# Nanobody side chains against a sigma-70 region 2 domain

Target, an RNA polymerase sigma-70 region 2 domain-containing protein from Eubacteriales: MLAFYLSLIDSPEARTKFENIYYSYRSVMFHSANQVLHNAHDAEDIVADSFLAVINILDAIDSTDEDKHGI

Starting binder, a 126-residue nanobody (VHH): QVQLVESGGGLVQPGGSLRLSCAASGSIFSVRFSGWYRQAPGKQRELVAHIRSSGSTNYADSVKGRFTISRDNAKNTVYLQMNSLKPEDTAVYYCNEMGIVDLEDLGDLVGFLVSWGQGTQVTVSS

The predicted pose of the binder on its target:
């Protein structure tokens, strides 16, 4: 799964940020979701929805009007 | 923290309708998974419906075709429209939300939350 998510990210800076988020949150997200859902497939879907949203936010930050070189 | 407040419960006759609301306040969800659960006296809590961030929905077989879950992101509110109510629908209904908050703080461990409402009573009786 990590390799799939990284394939959606072009910026090396954003890929590094995503890796840190993934390793920090992946297990906690799954465990928290499964405690409510008691369904591993549904819990994995939430984890996937969450990481795809993280990717979209990282892309939005990179695409600001202030240029990607610093602001 | 995210706080959830349910409303719209009450007493209704068989065949009637109710609309439950679950309003979120506090931290703003950037991504959310929302659901309605119910618990009748002496029974285990059971899933009624859930809606993914994408808008995809899922329903318990016992409510399929009668209940509709929906979300208004602008109001941070999730709804459960309950039609053709039956006595077996009598329960306390709880909303649950989970997902990512405060995405601006990337790398923050408190960015994924799970929250429950306190419940709203639905009673279907003659």
């Amino acid at each position: 799964m990590l390799a799939f998510y990284l394939s959606l990210i072009d910026s090396p800076e954003a890929r590094t940020k995503f890796e840190n988020i993934y390793y920090s949150y992946r297990s906690v997200m799954f465990h928290s979701a499964n405690q409510v859902l008691h369904n591993a497939h549904d819990a994995e879907d939430i984890v996937a929805d969450s990481f795809l949203a993280v990717i979209n936010i990282l892309d939005a930050i990179d695409s600001t009007d202030e240029d990607k070189h610093g602001i | 923290q995210v706080q959830l407040v349910e409303s719209g419960g009450g007493l209704v006759q068989p065949g009637g309708s109710l609309r439950l609301s679950c309003a979120a306040s506090g931290s703003i969800f950037s991504v959310r998974f929302s659901g309605w659960y119910r618990q009748a006296p002496g029974k285990q809590r059971e899933l009624v419906a859930h809606i993914r961030s994408s808008g995809s929905t899922n329903y318990a077989d016992s409510v399929k075709g009668r209940f509709t879950i929906s979300r208004d992101n602008a109001k941070n509110t999730v709804y459960l429209q309950m039609n053709s109510l039956k006595p077996e629908d009598t329960a306390v209904y709880y909303c649950n939300e989970m997902g990512i908050v405060d995405l601006e703080d990337l790398g923050d461990l408190v960015g994924f939350l799970v929250s429950w409402g306190q419940g709203t009573q639905v009673t279907v009786s003659s």

The site was helical. It combined a largely nonpolar set of target residues (Ile21, Tyr25, Val28, Met29, Ala33, Val36, Leu37, Ile46 and Ala53) with Ser32, Ser50 and an acidic patch of Asp42, Asp45 and Asp49. Numbering here runs sequentially along each chain and follows no antibody scheme.

All structures and outcomes came from a prediction model, and none from a binding experiment. A script chose the replacements, and each variant was compared with the template, meaning the best design up to that point. The starting nanobody was the first template.

## The CDR3 loop and the acidic patch

The first variant combined p.Leu106Phe with p.Asp108Glu and was predicted to be neutral. In the binder's CDR3, Leu106 had only grazed target Ile21 and Ile61, while Asp108 had a backbone hydrogen bond to target Tyr25. Neither new residue kept a stable contact, which suggested that those interactions contributed little. The template was unchanged.

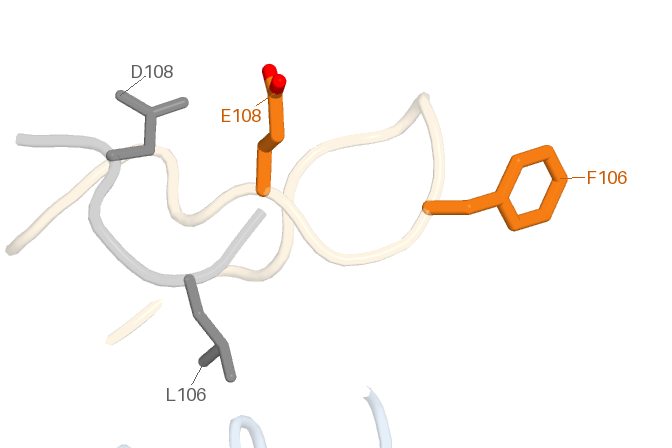
The p.Leu106Phe and p.Asp108Glu replacements, with old side chains gray and new ones orange; target residues, blue in these close-ups, are too distant to appear. The close-ups each come from a single predicted structure, whose polar contacts are dashed; only those that persist from model to model count as bonds in the text.

On its own, p.Asp108Val also made no appreciable difference to the calculation and was not kept. The hydrogen bond to target Tyr25 again disappeared, and binder Ile100 and Phe112 lost their packing against target Met29 and Ser32, respectively. Position 108 apparently needed neither that bond nor its negative charge.

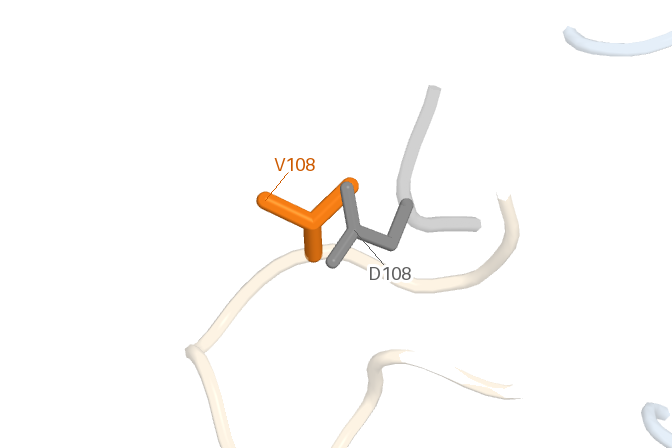
The p.Asp108Val replacement, with no target residue near enough to draw.

In CDR2, p.Arg52Gln was predicted to bind more weakly, so the arginine stayed. Binder Arg52 had lain against target Asp45 and formed salt bridges with both Asp45 and Asp49. Glutamine only brushed Asp49. Being shorter and uncharged, it was probably a poor substitute for a guanidinium group that could span neighboring carboxylates.

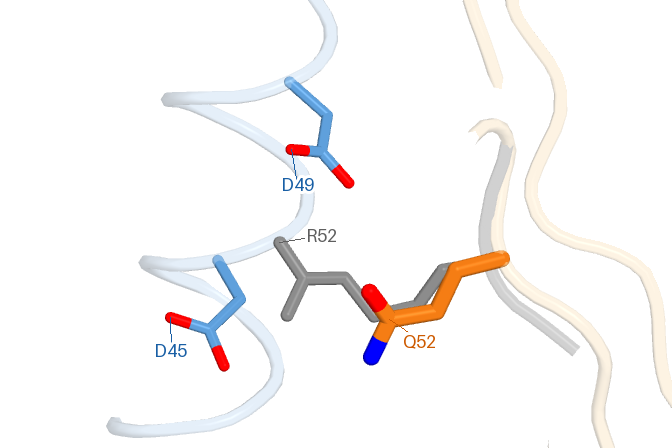
The p.Arg52Gln replacement beside target Asp45 and Asp49.

The model rated p.Leu109Lys about level with the template, which remained in place. Binder Leu109 had a backbone hydrogen bond to target Tyr25, whereas the lysine made only marginal contact with that residue. Tolerance of a charge suggested that the leucine side chain had not been filling an important hydrophobic pocket.

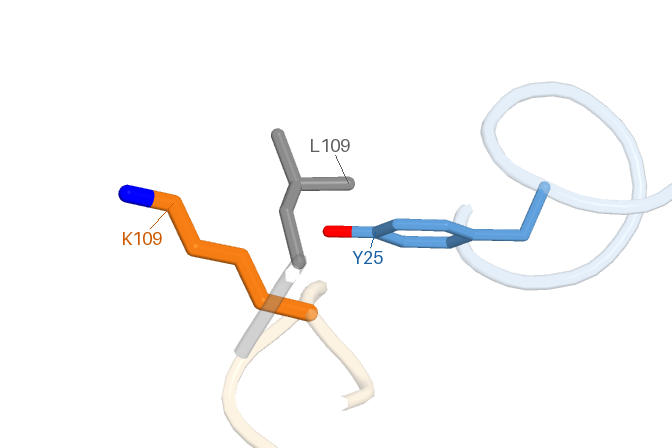
The p.Leu109Lys replacement near target Tyr25.

## Around target Tyr25, Met29 and Ser32

Adding a methyl group through p.Val114Ile was predicted to be neutral, and the replacement was not adopted. Binder Val114 had scarcely reached target Ser32 and Val36, and isoleucine packed against both. Meanwhile, binder Ile100 lost target Met29 and binder Phe112 lost target Ser32, so the gains and losses may have canceled.

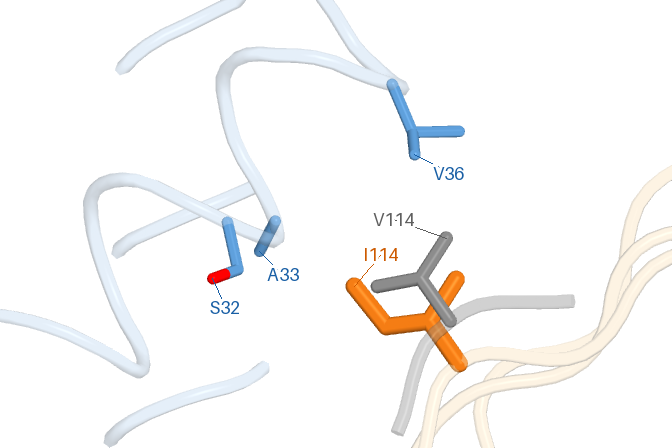
The p.Val114Ile replacement with target Ser32, Ala33 and Val36.

A variant carrying p.Leu106Ile and p.Gly111Ser performed much like the template in silico and did not displace it. Binder position 106 gave up its faint contacts with target Ile21 and Ile61, and position 111 had no lasting contact as either glycine or serine. Binder Ile100 again slipped off target Met29, at no evident cost.

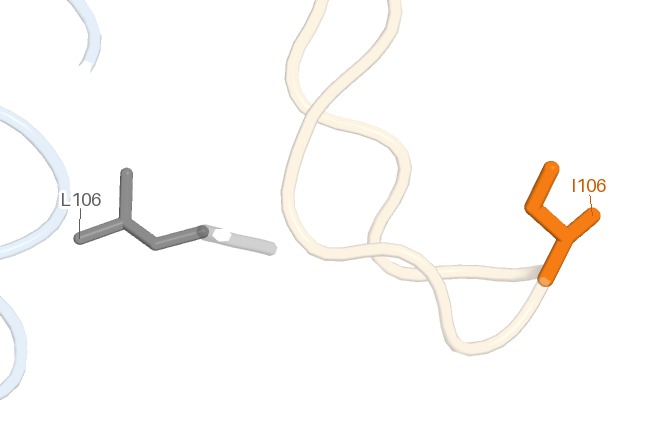
The p.Leu106Ile replacement, with no target residue within drawing range.

With p.Phe112Trp, the nanobody was predicted to bind more tightly, and this variant became the template. Binder Phe112 had packed against target Met29, Ser32 and Ile46. Tryptophan retained Met29, reached Tyr25 and hydrogen-bonded to Ser32, although it lost Ile46 in this model. Indole offers a broader ring surface than phenyl, plus an NH donor, which plausibly suited a nonpolar patch containing a serine hydroxyl.

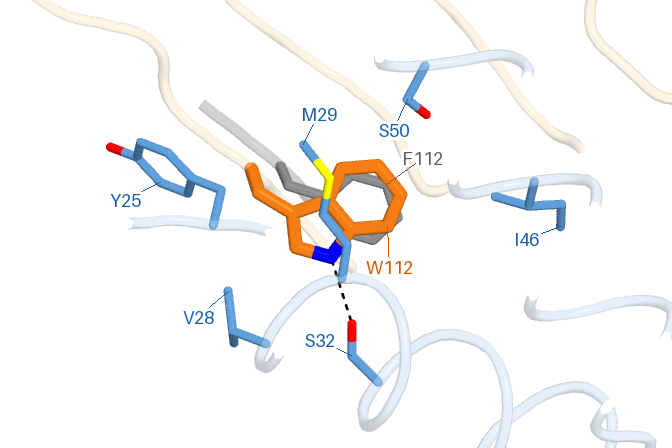
The p.Phe112Trp replacement among target Tyr25, Val28, Met29, Ser32, Ile46 and Ser50.

Next came p.Phe33Lys in CDR1 with p.Val110Trp in CDR3, a pair favored by the calculation. In the template, binder Phe33 had rested on target Ile46 and Asp49; lysine rested on Leu37 and Ile46, presumably through its aliphatic stem. Binder Val110 had packed against target Ile21 and made a backbone hydrogen bond to Tyr25, whereas tryptophan packed against both.

Elsewhere, binder Val31 gained contact with target Asp49, and binder Trp112 with target Ala33 and Ile46. Neither replacement could be credited separately from this comparison. Both joined Trp112 in the new template.

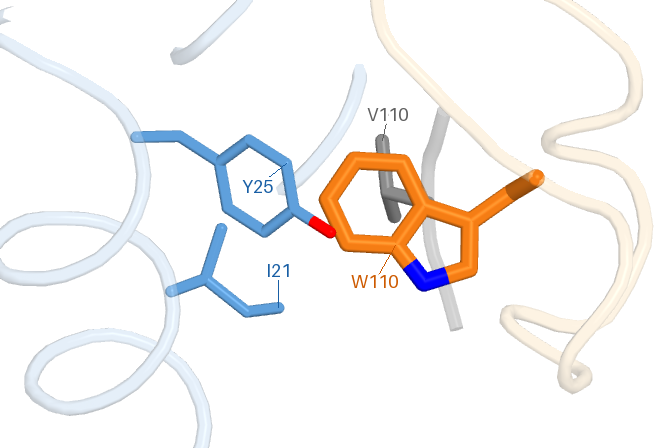
The p.Val110Trp replacement next to target Ile21 and Tyr25.

## The surface around target Ile46 and Ser50

Combining p.Val31His with p.Met98Ile was predicted to be strongly deleterious, and neither was kept. Binder Val31 had fitted against target Asp49, Ser50 and Ala53, but histidine retained only Ala53, and the binder shifted on the target. At binder position 98, isoleucine touched the same target residues as methionine: Ala33, Val36, Leu37 and Ile46. The visible loss was therefore at position 31, where a ring may have been too bulky, although the branched isoleucine could also have contributed.

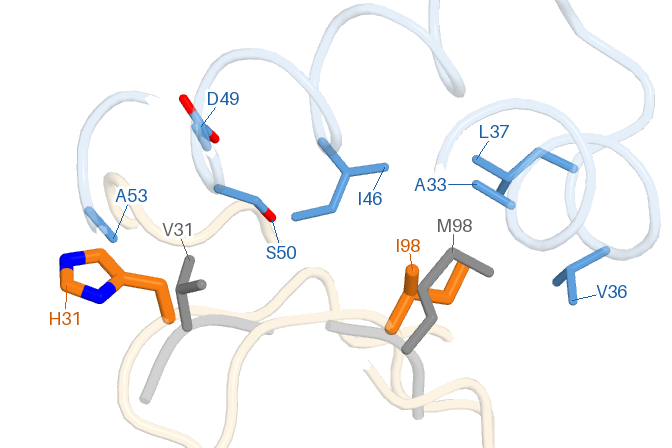
The p.Met98Ile and p.Val31His replacements with target Ala33, Val36, Leu37, Ile46, Asp49, Ser50 and Ala53.

The variant with p.Arg52Lys and p.Trp112Phe underperformed in silico and was dropped. Binder Lys52 preserved the salt bridge to target Asp45, but lost arginine's packing there and its bridge to Asp49. Binder Phe112 still covered target Met29, Ala33 and Ile46, but merely packed against Ser32 where tryptophan had made a hydrogen bond. Both replacements removed a polar interaction, and the cost could not be divided between them.

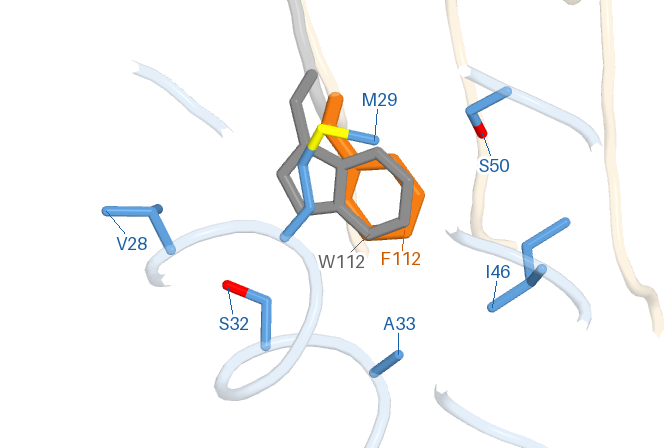
The p.Trp112Phe replacement with target Val28, Met29, Ser32, Ala33, Ile46 and Ser50.

Shortening a CDR3 side chain through p.Glu104Asp made the design less likely to bind, by the model, so the template stood. Binder Glu104 had only skimmed target Ile57, and aspartate had no persistent contact. That small difference hardly explained the result. An indirect effect on the loop was possible, since binder Trp110 traded its packing on target Tyr25 for a backbone hydrogen bond and binder Trp112 lost target Ala33.

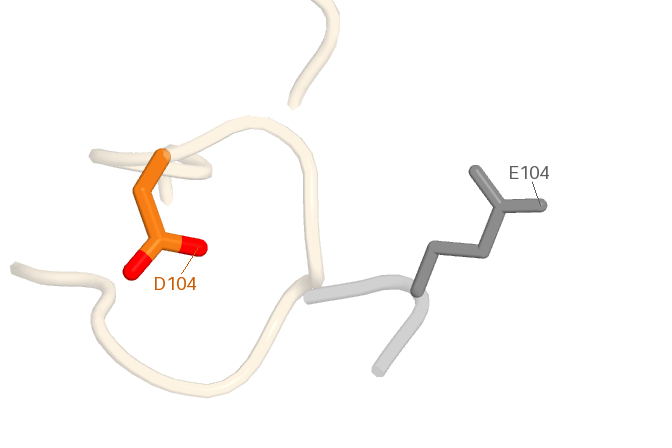
The p.Glu104Asp replacement, with no target residue close enough to show.

For p.Ile100Asn, the prediction was much weaker binding, and the replacement was rejected. Binder Ile100 had packed against target Ser50. With asparagine, the model could not place the binder with confidence, so no new contacts could be read from it. A polar amide may have been a poor substitute for a branched hydrocarbon that helped seat the loop.

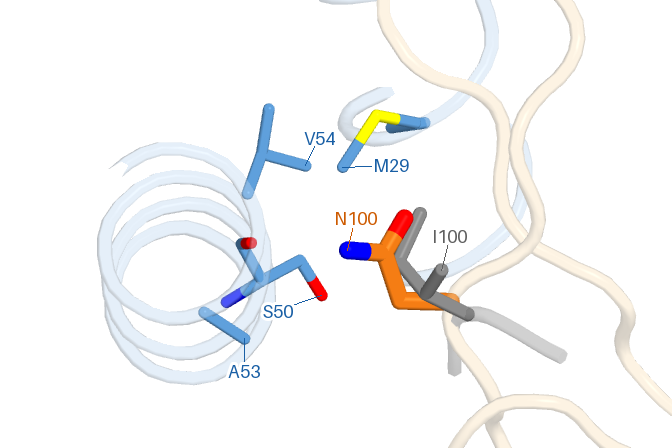
The p.Ile100Asn replacement laid onto the template's pose, near target Met29, Ser50, Ala53 and Val54.

## CDR1 and the neighboring CDR3 contacts

Together, p.Lys33Phe and p.Trp112Phe were heavily disfavored by the calculation, leaving the template as it was. Binder Phe33 touched target Leu37 and Ile46, just as lysine had. Binder Phe112 lost the hydrogen bond to target Ser32 and the contact with Ala33. New packing of binder His50 on target Asp42, and of binder Trp110 on target Met29, did not compensate. Trp110 with phenylalanine at both positions was evidently a poor combination.

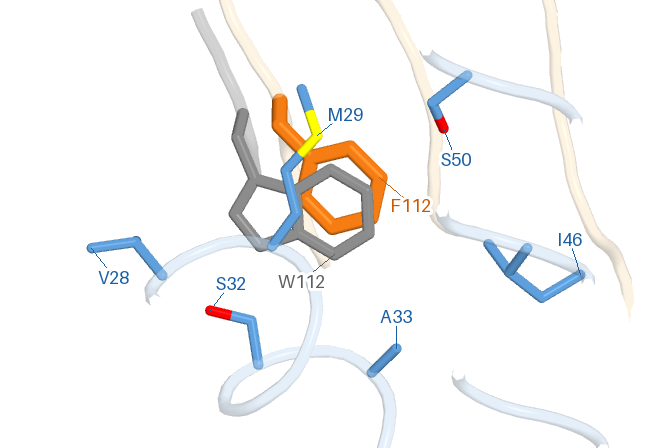
The p.Trp112Phe replacement surrounded by target Val28, Met29, Ser32, Ala33, Ile46 and Ser50.

The single replacement p.Lys33Met outperformed the template in silico and was carried forward as the new one. Both binder side chains packed against target Leu37 and Ile46, so the contacts alone did not account for the difference. Methionine is long and flexible like lysine, but uncharged. It probably covered these hydrophobic residues without the cost of partly burying an ammonium group, which had shown no salt bridge despite the nearby aspartates.

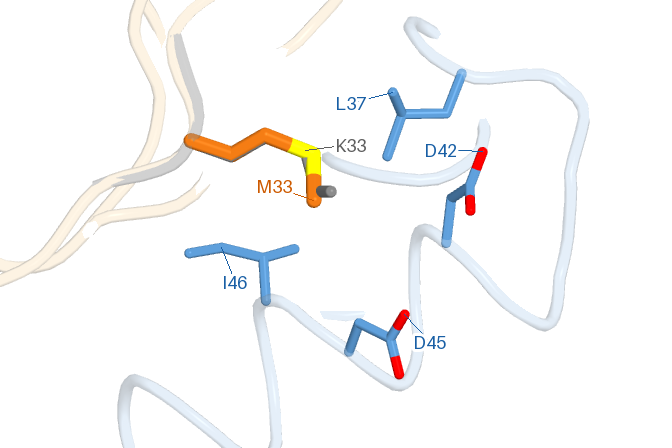
The p.Lys33Met replacement with target Leu37, Asp42, Asp45 and Ile46.

Pairing p.Ile100Asn with p.Leu103Asp was predicted to weaken binding greatly, and the pair was discarded. Binder Asn100 hydrogen-bonded to target Ser50, where isoleucine had packed. Binder Leu103 had no regular partner, while Asp103 packed against target Tyr25 and hydrogen-bonded to it.

The binder also moved. Its Val31 left target Asp49, Ser50 and Ala53, its Arg32 settled on Asp49 and Ser50, and its Tyr37 bonded to the backbone of target Val36. The new hydrogen bonds apparently did not repay the lost packing, in line with the earlier result for Asn100 alone.

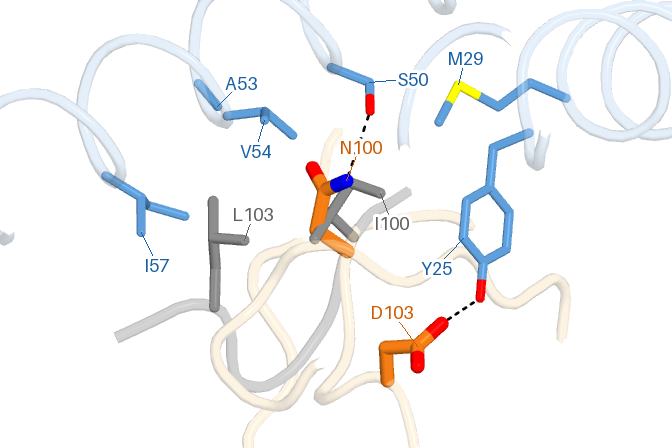
The p.Ile100Asn and p.Leu103Asp replacements with target Tyr25, Met29, Ser50, Ala53, Val54 and Ile57.

The charge reversal p.Arg32Asp left the design far less likely to bind, by the model, and was not retained. Binder Arg32 had made only glancing contact with target Ile46, while aspartate packed against target Ser50 and hydrogen-bonded to it. Binder Phe29, Tyr37 and Ile100 gained contacts with target Ile57, the Val36 backbone and Ala53, respectively. However, binder Val31 again lost target Asp49, Ser50 and Ala53. That loss, along with a negative charge brought close to the acidic patch, was a plausible cause.

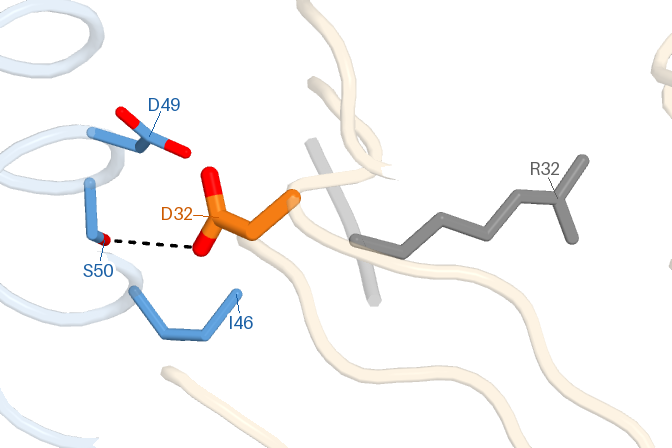
The p.Arg32Asp replacement beside target Ile46, Asp49 and Ser50.

A variant with p.Gly99Ala and p.Leu106Tyr was predicted to be deleterious, so the template was retained. Binder Gly99 had lightly touched target Ser50, and alanine made no stable contact. Position 106 stayed clear of the target with either side chain. The pose shifted, with binder Arg32 replacing Val31 at target Ser50 and Ala53 and forming a salt bridge to Asp49. Since other residues at 106 had been tolerated, the loss of glycine's small size or flexibility was the likelier cause, though it was not tested alone.

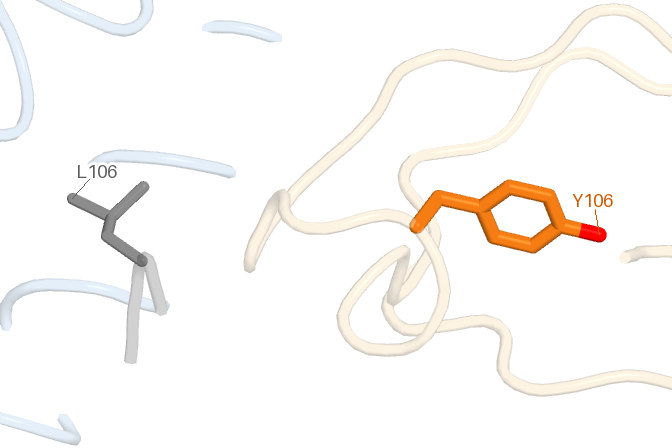
The p.Leu106Tyr replacement, with no target residue near enough to appear.

The p.Met33Phe variant underperformed by a wide margin in silico, and methionine stayed. Both binder residues packed against target Leu37 and Ile46, but with phenylalanine, binder Trp112 lost target Ala33. This comparison isolated position 33 and showed that hydrophobicity alone was insufficient in this template. The rigid ring probably fitted less well than a flexible chain and may have disturbed neighboring packing.

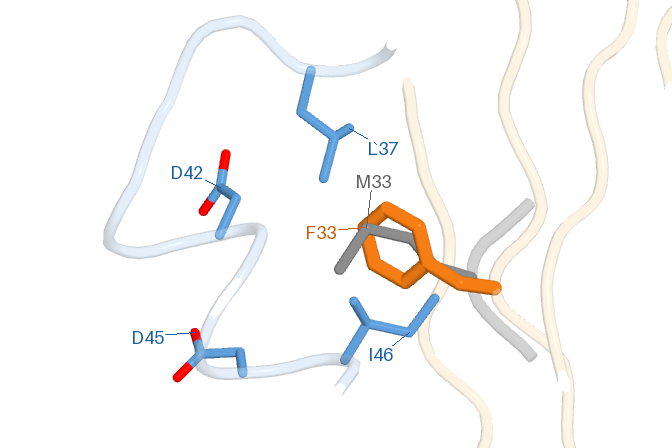
The p.Met33Phe replacement with target Leu37, Asp42, Asp45 and Ile46.

## What the target wanted from a binder

The best design overall carried p.Phe33Met, p.Val110Trp and p.Phe112Trp. It was predicted to bind much more tightly than the starting nanobody, with a confidently modeled interface.

Its sequence was: QVQLVESGGGLVQPGGSLRLSCAASGSIFSVRMSGWYRQAPGKQRELVAHIRSSGSTNYADSVKGRFTISRDNAKNTVYLQMNSLKPEDTAVYYCNEMGIVDLEDLGDLWGWLVSWGQGTQVTVSS

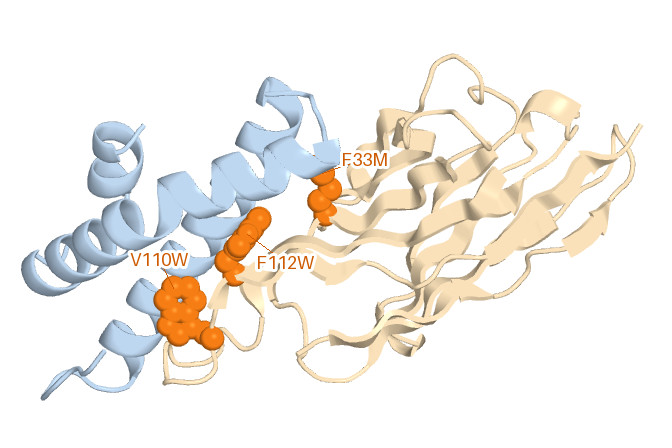
The final complex, with the target pale blue, the binder pale orange and the side chains that differ from the start shown as orange spheres.

The predictions favored close nonpolar packing supported by well-placed polar groups. Binder position 33 did best with a flexible, uncharged methionine against target Leu37 and Ile46. Position 112 preferred tryptophan, which covered target Met29, Ala33 and Ile46 while hydrogen-bonding to Ser32. Binder Trp110 covered target Ile21 and Tyr25, although its own contribution was never isolated. At the acidic patch, arginine was the favored residue at binder position 52, bridging target Asp45 and Asp49, while binder His50 hydrogen-bonded to Asp42.

The calculations also supported keeping the binder's aliphatic contacts: Val31 on target Asp49, Ser50 and Ala53, Ile100 on Ser50, and Met98 on Ala33, Val36, Leu37 and Ile46. Framework Tyr37 and Trp116 packed against target Val36 but were not varied. Binder positions 106, 108, 109, 111 and 114 tolerated some change without predicted gain.

On the binder, the model argued against phenylalanine at 33, asparagine at 100, aspartate at 32 or 104, and glutamine at 52. His31, Ile98, Lys52 and Ala99 were suspect, but appeared only in pairs of replacements. Above all, new hydrogen bonds or salt bridges were predicted to be a poor trade whenever they came with Val31 leaving its place on the target.